Interviewer: The target is the transcriptional regulator MntR from Spirochaetales, possibly a single domain of it.

Target sequence: MKNKPTQTVEDYLKSLLRLSDFDEELFVPMGTLARYLNLTAGTITTMVKRFVEDGWIEYQSRKGCRLTEKGLTLALQQQRKHRLIEHFLTNTLMMDVDDVHHEAEVLEHALSDKVLAYMDEFLGYPEKDPHGQPIFRSVGEYRSYKQA

Starting minibinder: MKRLPEATLDRLADAMYDYLMTGDDEALDVFLDLSEEDIEEFLPWFAGLNLEEKQIAIDAYRRAKAR

The two are predicted to dock like this:
């Protein structure tokens, strides 16, 4: 079990976004979320209560968690940071693709919204990351995406 | 090895999390019909295995038995 390091709201919401798999109506069970994050039931429950209180997620009895509009916005911004950093590391720095994910996970926690905007412009507003994953810049883009 | 279907274990886990989230004893009603053998299968599976989760499951079993 991971010792209680502080996890940011951003990491939790990004994980919930991934687990929802483009289905905004899907509630992710608490057990699924706990296992994905490698957290105890007590720890995940405490964090989910805070996130509900702060308006990031909603909880429904016997179903689990899903993102609010506010939470979806933050989760997408964190995903955008991750994917743009991966693009930068791969295409600008020529980093080995096997190393890119780990380094992006480290760097995204330090990346300000200001630097993100400069990086995005410098890269020419790429539509996809090195793995072919879309880089969404708005909730509208996310909702309009047709997964083929 | 596991006697209960995975879907049943997941529903029991959902009830435990609902109790943890709300504090509402009615979340535990799903345990009223469980045998001691079912509880003993569920506890290790759910506990993950920390003392807090185990104690919650034990308390649910005791409430079900008392009814």
């Amino acid at each position: 079990m991971k010792n209680k390091p502080t996890q940011t709201v951003e990491d939790y919401l990004k994980s919930l976004l991934r687990l929802s798999d483009f289905d905004e109506e899907l509630f992710v069970p608490m057990g699924t979320l706990a296992r994905y994050l490698n957290l105890t039931a007590g720890t995940i429950t405490t964090m989910v209560k805070r996130f509900v209180e702060d308006g990031w997620i909603e909880y429904q009895s016997r179903k689990g968690c899903r993102l609010t509009e506010k939470g979806l916005t933050l989760a997408l911004q964190q995903q955008r940071k991750h994917r743009l950093i991966e693009h930068f590391l791969t295409n600008t720095l020529m980093m080995d693709v096997d190393d890119v994910h780990h380094e992006a996970e480290v760097l995204e926690h330090a990346l300000s919204d200001k630097v993100l905007a400069y990086m995005d412009e410098f890269l020419g507003y790429p539509e996809k990351d090195p793995h072919g994953q879309p880089i969404f810049r708005s909730v509208g883009e996310y909702r309009s995406y047709k997964q083929a | 090895m596991k006697r209960l279907p995975e879907a049943t274990l997941d529903r029991l886990a959902d009830a435990m999390y609902d109790y943890l989230m709300t504090g509402d004893d009615e979340a535990l009603d799903v345990f009223l019909d469980l045998s001691e053998e079912d509880i003993e299968e569920f506890l290790p599976w759910f506990a993950g295995l920390n003392l807090e989760e185990k104690q919650i499951a034990i308390d649910a079993y005791r409430r079900a038995k008392a009814r």

Designer: All the structures, and every verdict on whether binding rises, falls or holds, are computed rather than measured.

Interviewer: The first mutant is K2P/D10E/E53D. The binder's Lys2 and Asp10 have no steady target contact, while its Glu53 rests on the target's Ala41 and hydrogen-bonds to that residue's backbone. Is my colleague right to expect weaker binding?

Designer: No, predicted binding is far stronger, and this becomes the baseline. Glu10 forms a salt bridge with the target's Arg35, probably thanks to its longer reach. The shorter Asp53 keeps the Ala41 contacts and also packs against the target's Thr40. Pro2 makes no lasting contact. The substitutions come together, so none gets sole credit.

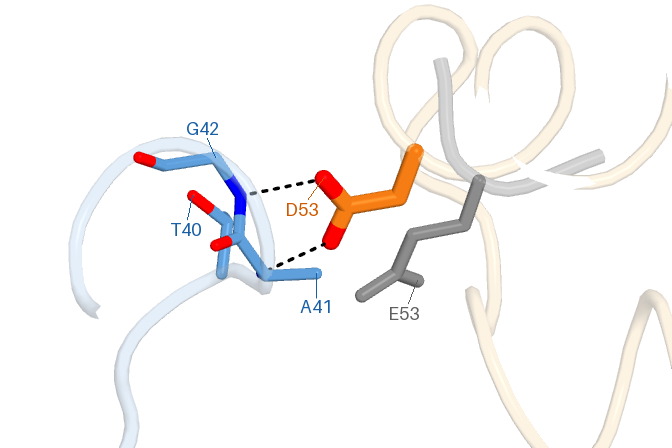
E53D beside the target's Thr40, Ala41 and Gly42, with the old side chain gray, the new one orange and target residues blue. Here and below, any dashes link polar atoms that lie close in one sampled model; the text counts only contacts that most of the models share.

Interviewer: Next is Y17M/M21L/D53Y. Besides Asp53, it replaces Tyr17, which lies against the target's Met30, Gly31, Ala41 and Ile44, and Met21, which meets the target's Met30, Thr45, Val48, Lys49 and Tyr59. Does it lose or gain affinity?

Designer: It loses a great deal of predicted affinity, so the baseline stands. No reliable bound structure emerges. Giving up a flat ring, branching a flexible chain and enlarging a small acid could each spoil the fit.

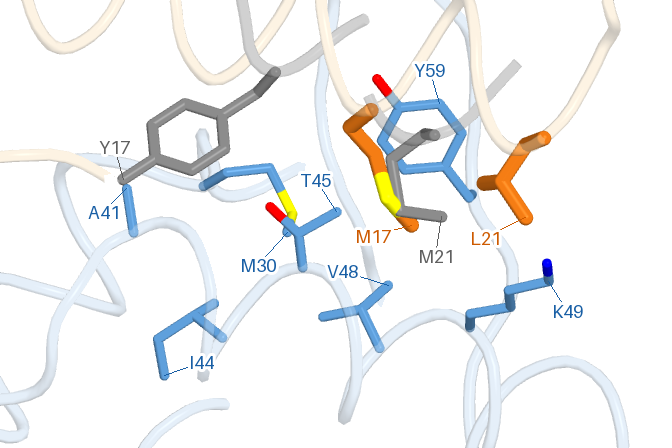
Y17M and M21L with target residues including Met30, Ala41, Val48 and Tyr59.

Interviewer: L20S/A27K/D53A also replaces Asp53. Leu20 leans on the target's Thr45 and makes a backbone hydrogen bond with its Lys49, and Ala27 grazes its Arg62. Is this expected to enhance or reduce affinity?

Designer: To reduce it sharply, with no dependable placement on the target. Serine offers little nonpolar surface, alanine has no side-chain group to hydrogen-bond, and lysine could repel Arg62. Any of these might contribute.

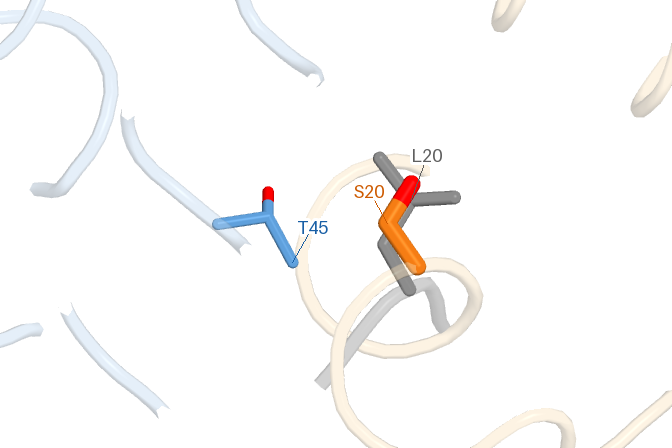
L20S next to the target's Thr45.

Interviewer: In A15P/N50I/D53Q, Asp53 goes along with Ala15, which brushes the target's Arg62, and Asn50, which brushes its Thr40. True or false: this would boost affinity.

Designer: False; predicted affinity drops steeply, and the binding mode is uncertain. Proline lacks the backbone hydrogen a helix needs, so it may distort the first helix. Glutamine also removes the charge at position 53.

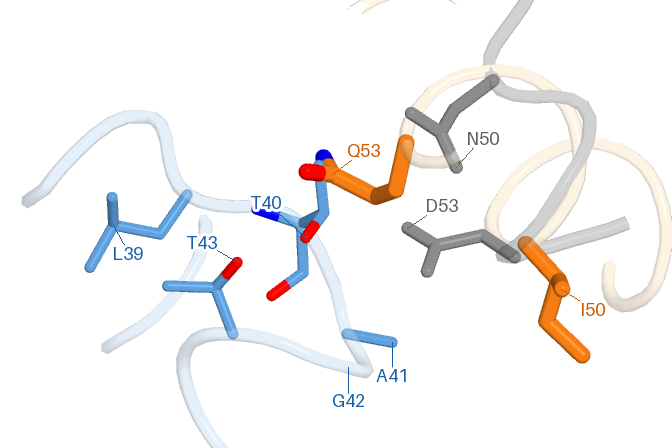
D53Q and N50I, laid onto the earlier design's pose, near the target's Thr40, Ala41 and Gly42.

Interviewer: Now D18E/E36L/F46E. Asp18 hydrogen-bonds to the target's Tyr59 and Ser61 and pairs with its Arg62. Phe46 rests on the target's Ala41, and Glu36 has no regular partner. Does this bind more poorly, as my colleague thinks?

Designer: The prediction agrees with your colleague. Glu18 keeps the Arg62 salt bridge but loses the hydrogen bonds, perhaps because it is too long. Glu46 trades the Ala41 packing for a salt bridge to the target's Arg35, which apparently does not make up for the losses. Leu36 stays out of contact.

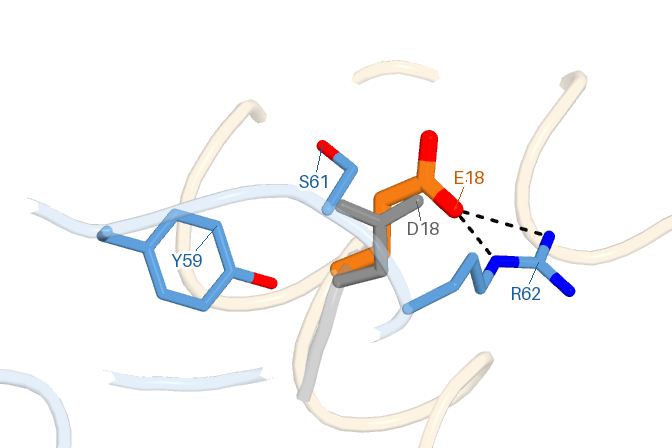
D18E with the target's Tyr59, Ser61 and Arg62.

Interviewer: E10D/Y17M/D53E restores the original acids in place of Glu10, the partner of the target's Arg35, and Asp53, on its Thr40 and Ala41. It also replaces Tyr17, on the target's Met30 patch. Is affinity lost or gained?

Designer: Predicted affinity falls a long way, and no convincing complex forms. The starting design docks with those same acids, which casts suspicion on losing the ring at position 17.

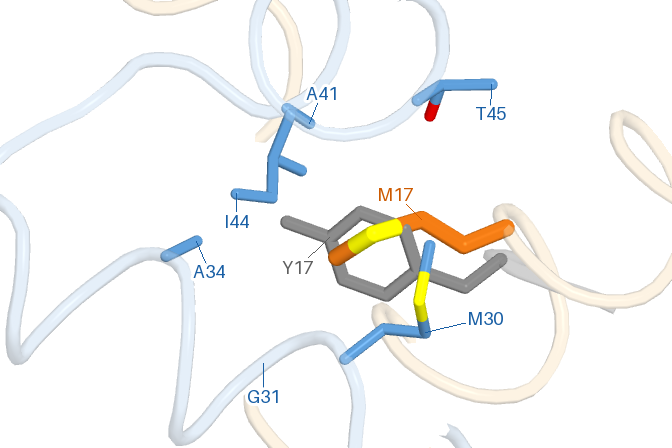
Y17M among the target's Met30, Gly31, Ala41 and Ile44.

Interviewer: Y17D/D18E/M21R changes Tyr17 and Met21, which share the target's Met30, and Asp18, which holds its Tyr59, Ser61 and Arg62. Would you expect it to enhance or reduce affinity?

Designer: It is expected to reduce it greatly, leaving no trustworthy pose. Charges replace the side chains covering a largely nonpolar patch, and burying them is probably costly.

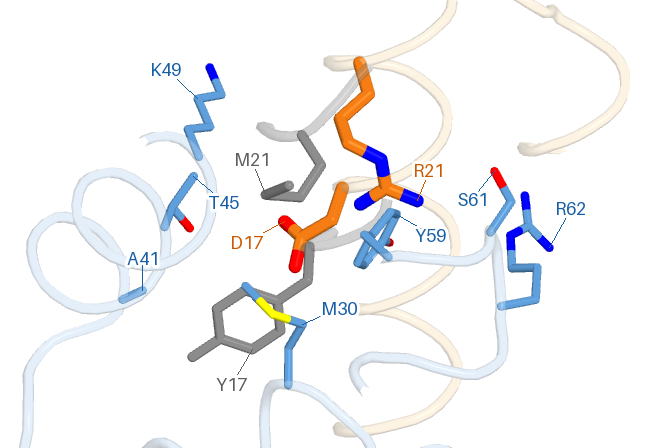
Y17D and M21R, laid onto the earlier design's pose, near the target's Met30, Ala41, Thr45 and Lys49.

Interviewer: E10P/M21L/F46Y replaces the residues on the target's Arg35, its Met30 and Val48 pocket, and its Ala41, respectively. True or false: affinity goes up.

Designer: False; computed affinity goes far down, and the binder has no clear position. Proline cannot pair with Arg35 and may bend the helix. Leucine may fit the pocket less well than methionine, though that substitution is not isolated.

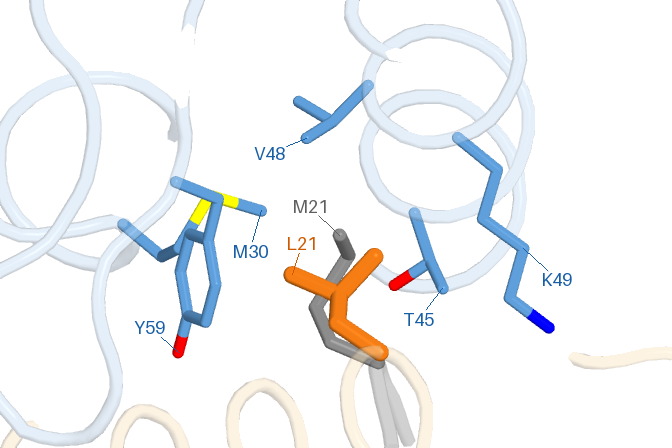
M21L with the target's Met30, Thr45, Val48, Lys49 and Tyr59.

Interviewer: Y17D/D18E keeps Met21, changing only the ring on the target's Met30 patch and the acid at its Tyr59, Ser61 and Arg62. My colleague expects poorer binding. Is that so?

Designer: Yes, predicted binding is much poorer, again without a credible complex, so this happens even with Met21 intact. An earlier mutant with Glu18 still docks, making Asp17 the likelier cause.

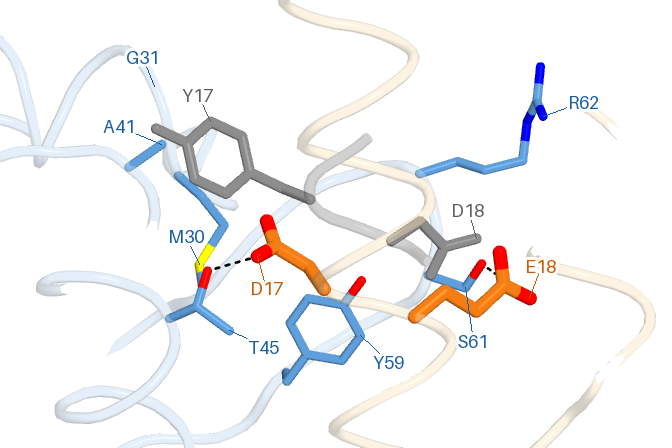
Y17D and D18E near the target's Met30, Ala41, Tyr59 and Arg62.

Interviewer: Y17F/D53S removes the hydroxyl from the ring on the target's Met30 patch, and the acid from its Thr40 and Ala41. Does it lose or gain affinity?

Designer: It loses heavily in the prediction. Phe17 keeps the tyrosine's packing, whereas Ser53 loses the hydrogen bond and only skims Ala41. That points toward position 53, although the hydroxyl may matter too.

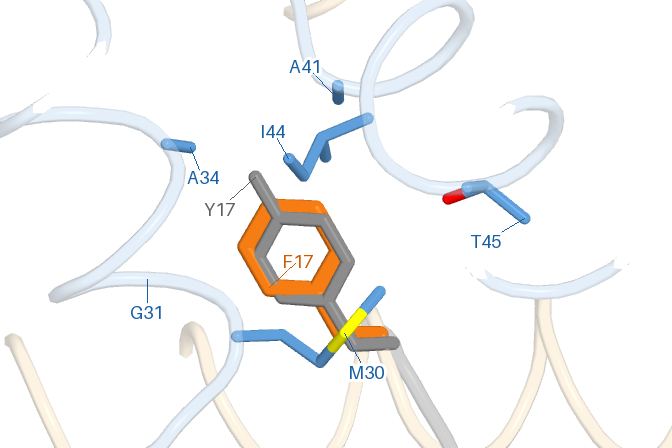
Y17F against the target's Met30, Gly31, Ala41 and Ile44.

Interviewer: In R11E/M16V/L49G, none of the binder's old residues has a steady target contact. Is it expected to be enhancing or reducing?

Designer: Enhancing, and it becomes the baseline. The new residues make no steady contact either, so contacts do not explain the gain. An effect on the binder's fold or overall charge is possible.

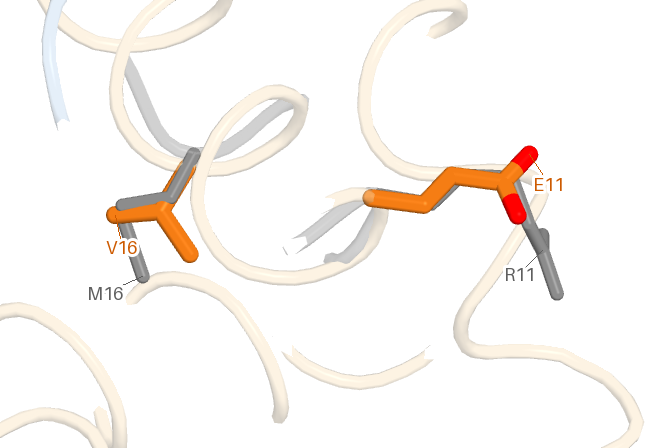
R11E and M16V, with no target residue close enough to be drawn.

Interviewer: D25P/I39F changes residues in the binder's second and third helices, neither in regular contact with the target. True or false: this would boost affinity.

Designer: True, predicted affinity rises, and this is the new baseline. Neither new residue engages the target, but the binder's Asp14 gains a hydrogen bond to the backbone of the target's Gly31. A small shift in helix packing might be responsible.

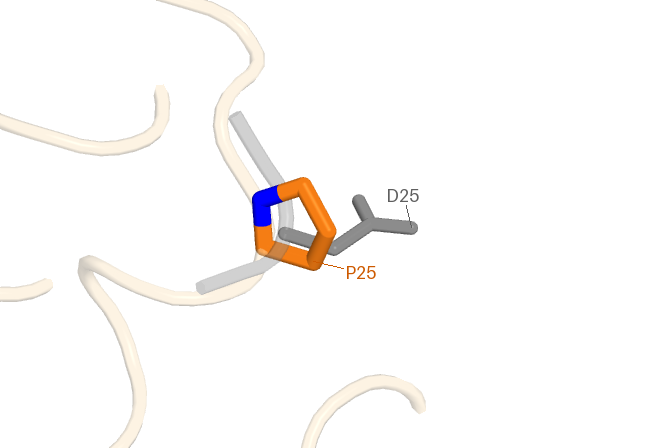
D25P, with no target residue near enough to be shown.

Interviewer: L20T/W45F/N50D replaces Leu20, on the target's Thr45 and Lys49, along with Trp45 and Asn50, which just reach its Arg35 and Thr40, respectively. Is my colleague right that it binds more poorly?

Designer: Yes, according to the prediction. Thr20 keeps the backbone bond to Lys49 but loses the Thr45 packing, plausibly because it is shorter. Phe45 and Asp50 remain marginal. Asp53 gains a hydrogen bond to the backbone of the target's Gly42, yet the baseline stays ahead.

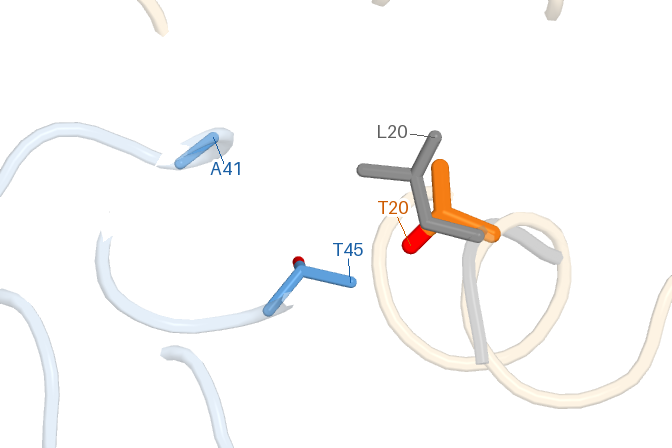
L20T near the target's Ala41 and Thr45.

Interviewer: D24S/F46V changes Asp24, a loop residue with no steady partner, and Phe46, on the target's Ala41. Is affinity lost or gained?

Designer: Much predicted affinity is lost. Neither new residue holds the target. The Glu10 salt bridge, the Asp14 hydrogen bond and Asp53's packing on Ala41 also disappear, while Asp18 and Ala27 engage the target's Arg62. The large ring may help seat the whole binder.

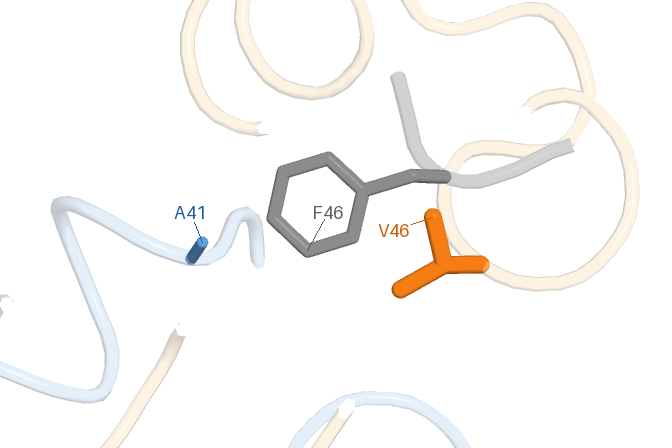
F46V beside the target's Ala41.

Interviewer: Y17D/D18E/A64R replaces Tyr17, on the target's Met30 patch, Asp18, bonded to its Tyr59 and Ser61, and Ala64, which has no steady contact. Do you expect it to be enhancing or reducing?

Designer: Strongly reducing, with no well-defined complex predicted. Neither the improved baseline nor Arg64 rescues this pair, probably because a charge still faces nonpolar surface.

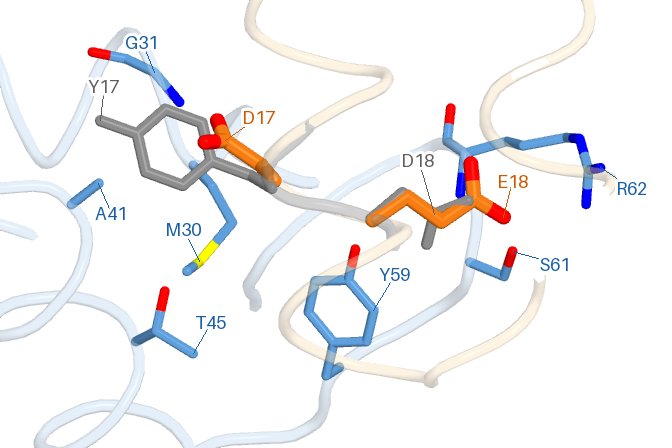
Y17D and D18E, laid onto the earlier design's pose, near the target's Met30, Ala41, Tyr59 and Ser61.

Interviewer: In E10D/P25D/I56L, Glu10 pairs with the target's Arg35, Pro25 has no steady contact, and Ile56 grazes the target's Ala41 and Gly42. True or false: affinity improves.

Designer: False; predicted affinity declines. Asp10 hardly reaches Arg35, supporting the idea that length matters there. Leu56 brushes only Gly42. Asp25 makes no contact, but the Asp14 hydrogen bond that appeared with D25P/I39F is gone.

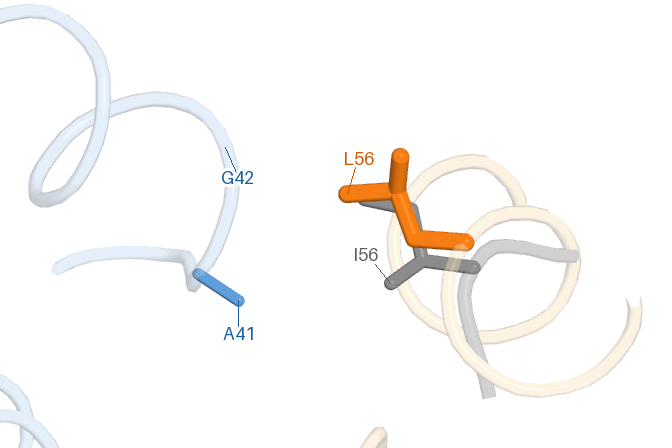
I56L near the target's Ala41 and Gly42.

Interviewer: E10W/D18M/D24W replaces the acid paired with the target's Arg35, the acid bonded to its Tyr59 and Ser61, and the noncontacting Asp24. Does it bind more poorly, as my colleague suspects?

Designer: Yes, modelled binding is weaker, and the binder sits differently. Trp10 packs against the target's Met30, Gly31, Ala34 and Ala41, Met18 merely rests on Ser61, and Trp24 has no steady contact. The added nonpolar contact seems a poor trade for the polar bonds.

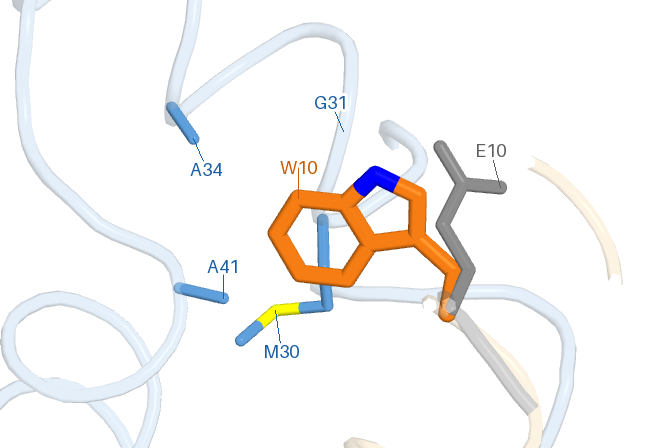
E10W, with the old binder laid onto the new pose, beside the target's Met30, Gly31, Ala34 and Ala41.

Interviewer: Which design is best overall?

Designer: The one combining K2P/D10E/E53D, R11E/M16V/L49G and D25P/I39F. It is predicted to bind far better than the start, with a confidently modelled interface.

Final sequence: MPRLPEATLEELADAVYDYLMTGDPEALDVFLDLSEEDFEEFLPWFAGGNLEDKQIAIDAYRRAKAR

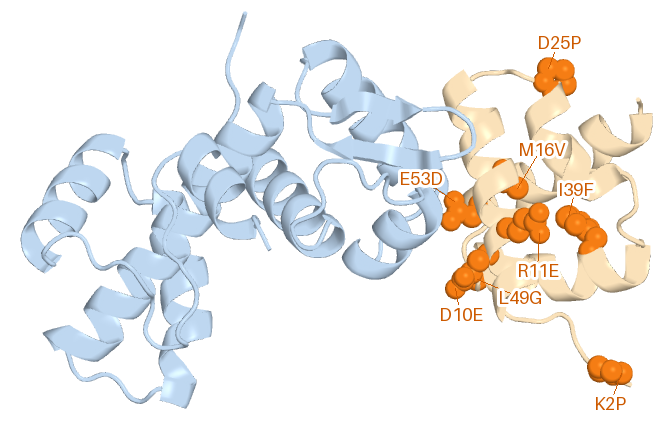
The whole final complex, with the target pale blue, the binder pale orange and side chains that differ from the start as orange spheres.

Interviewer: What does this target want from a binder?

Designer: The predictions favor a nonpolar center on the binder's first helix. That means aromatic Tyr17 over the target's Met30, Gly31, Ala41 and Ile44, flexible Met21 in the pocket around its Val48 and Tyr59, and Leu20 on its Thr45. The binder's Phe46 adds a large ring against Ala41.

Around that center, they favor acids of particular lengths: the longer Glu10 for the target's Arg35, and the shorter Asp14 for its Gly31 backbone, Asp18 for its Tyr59 and Ser61, and Asp53 for its Thr40 and Ala41. Changes outside the interface can also help.

They argue against charges at positions 17 and 21, smaller side chains at 20 and 46, prolines within the first helix, and replacing those acids. Because the substitutions come in groups, each individual preference remains an inference.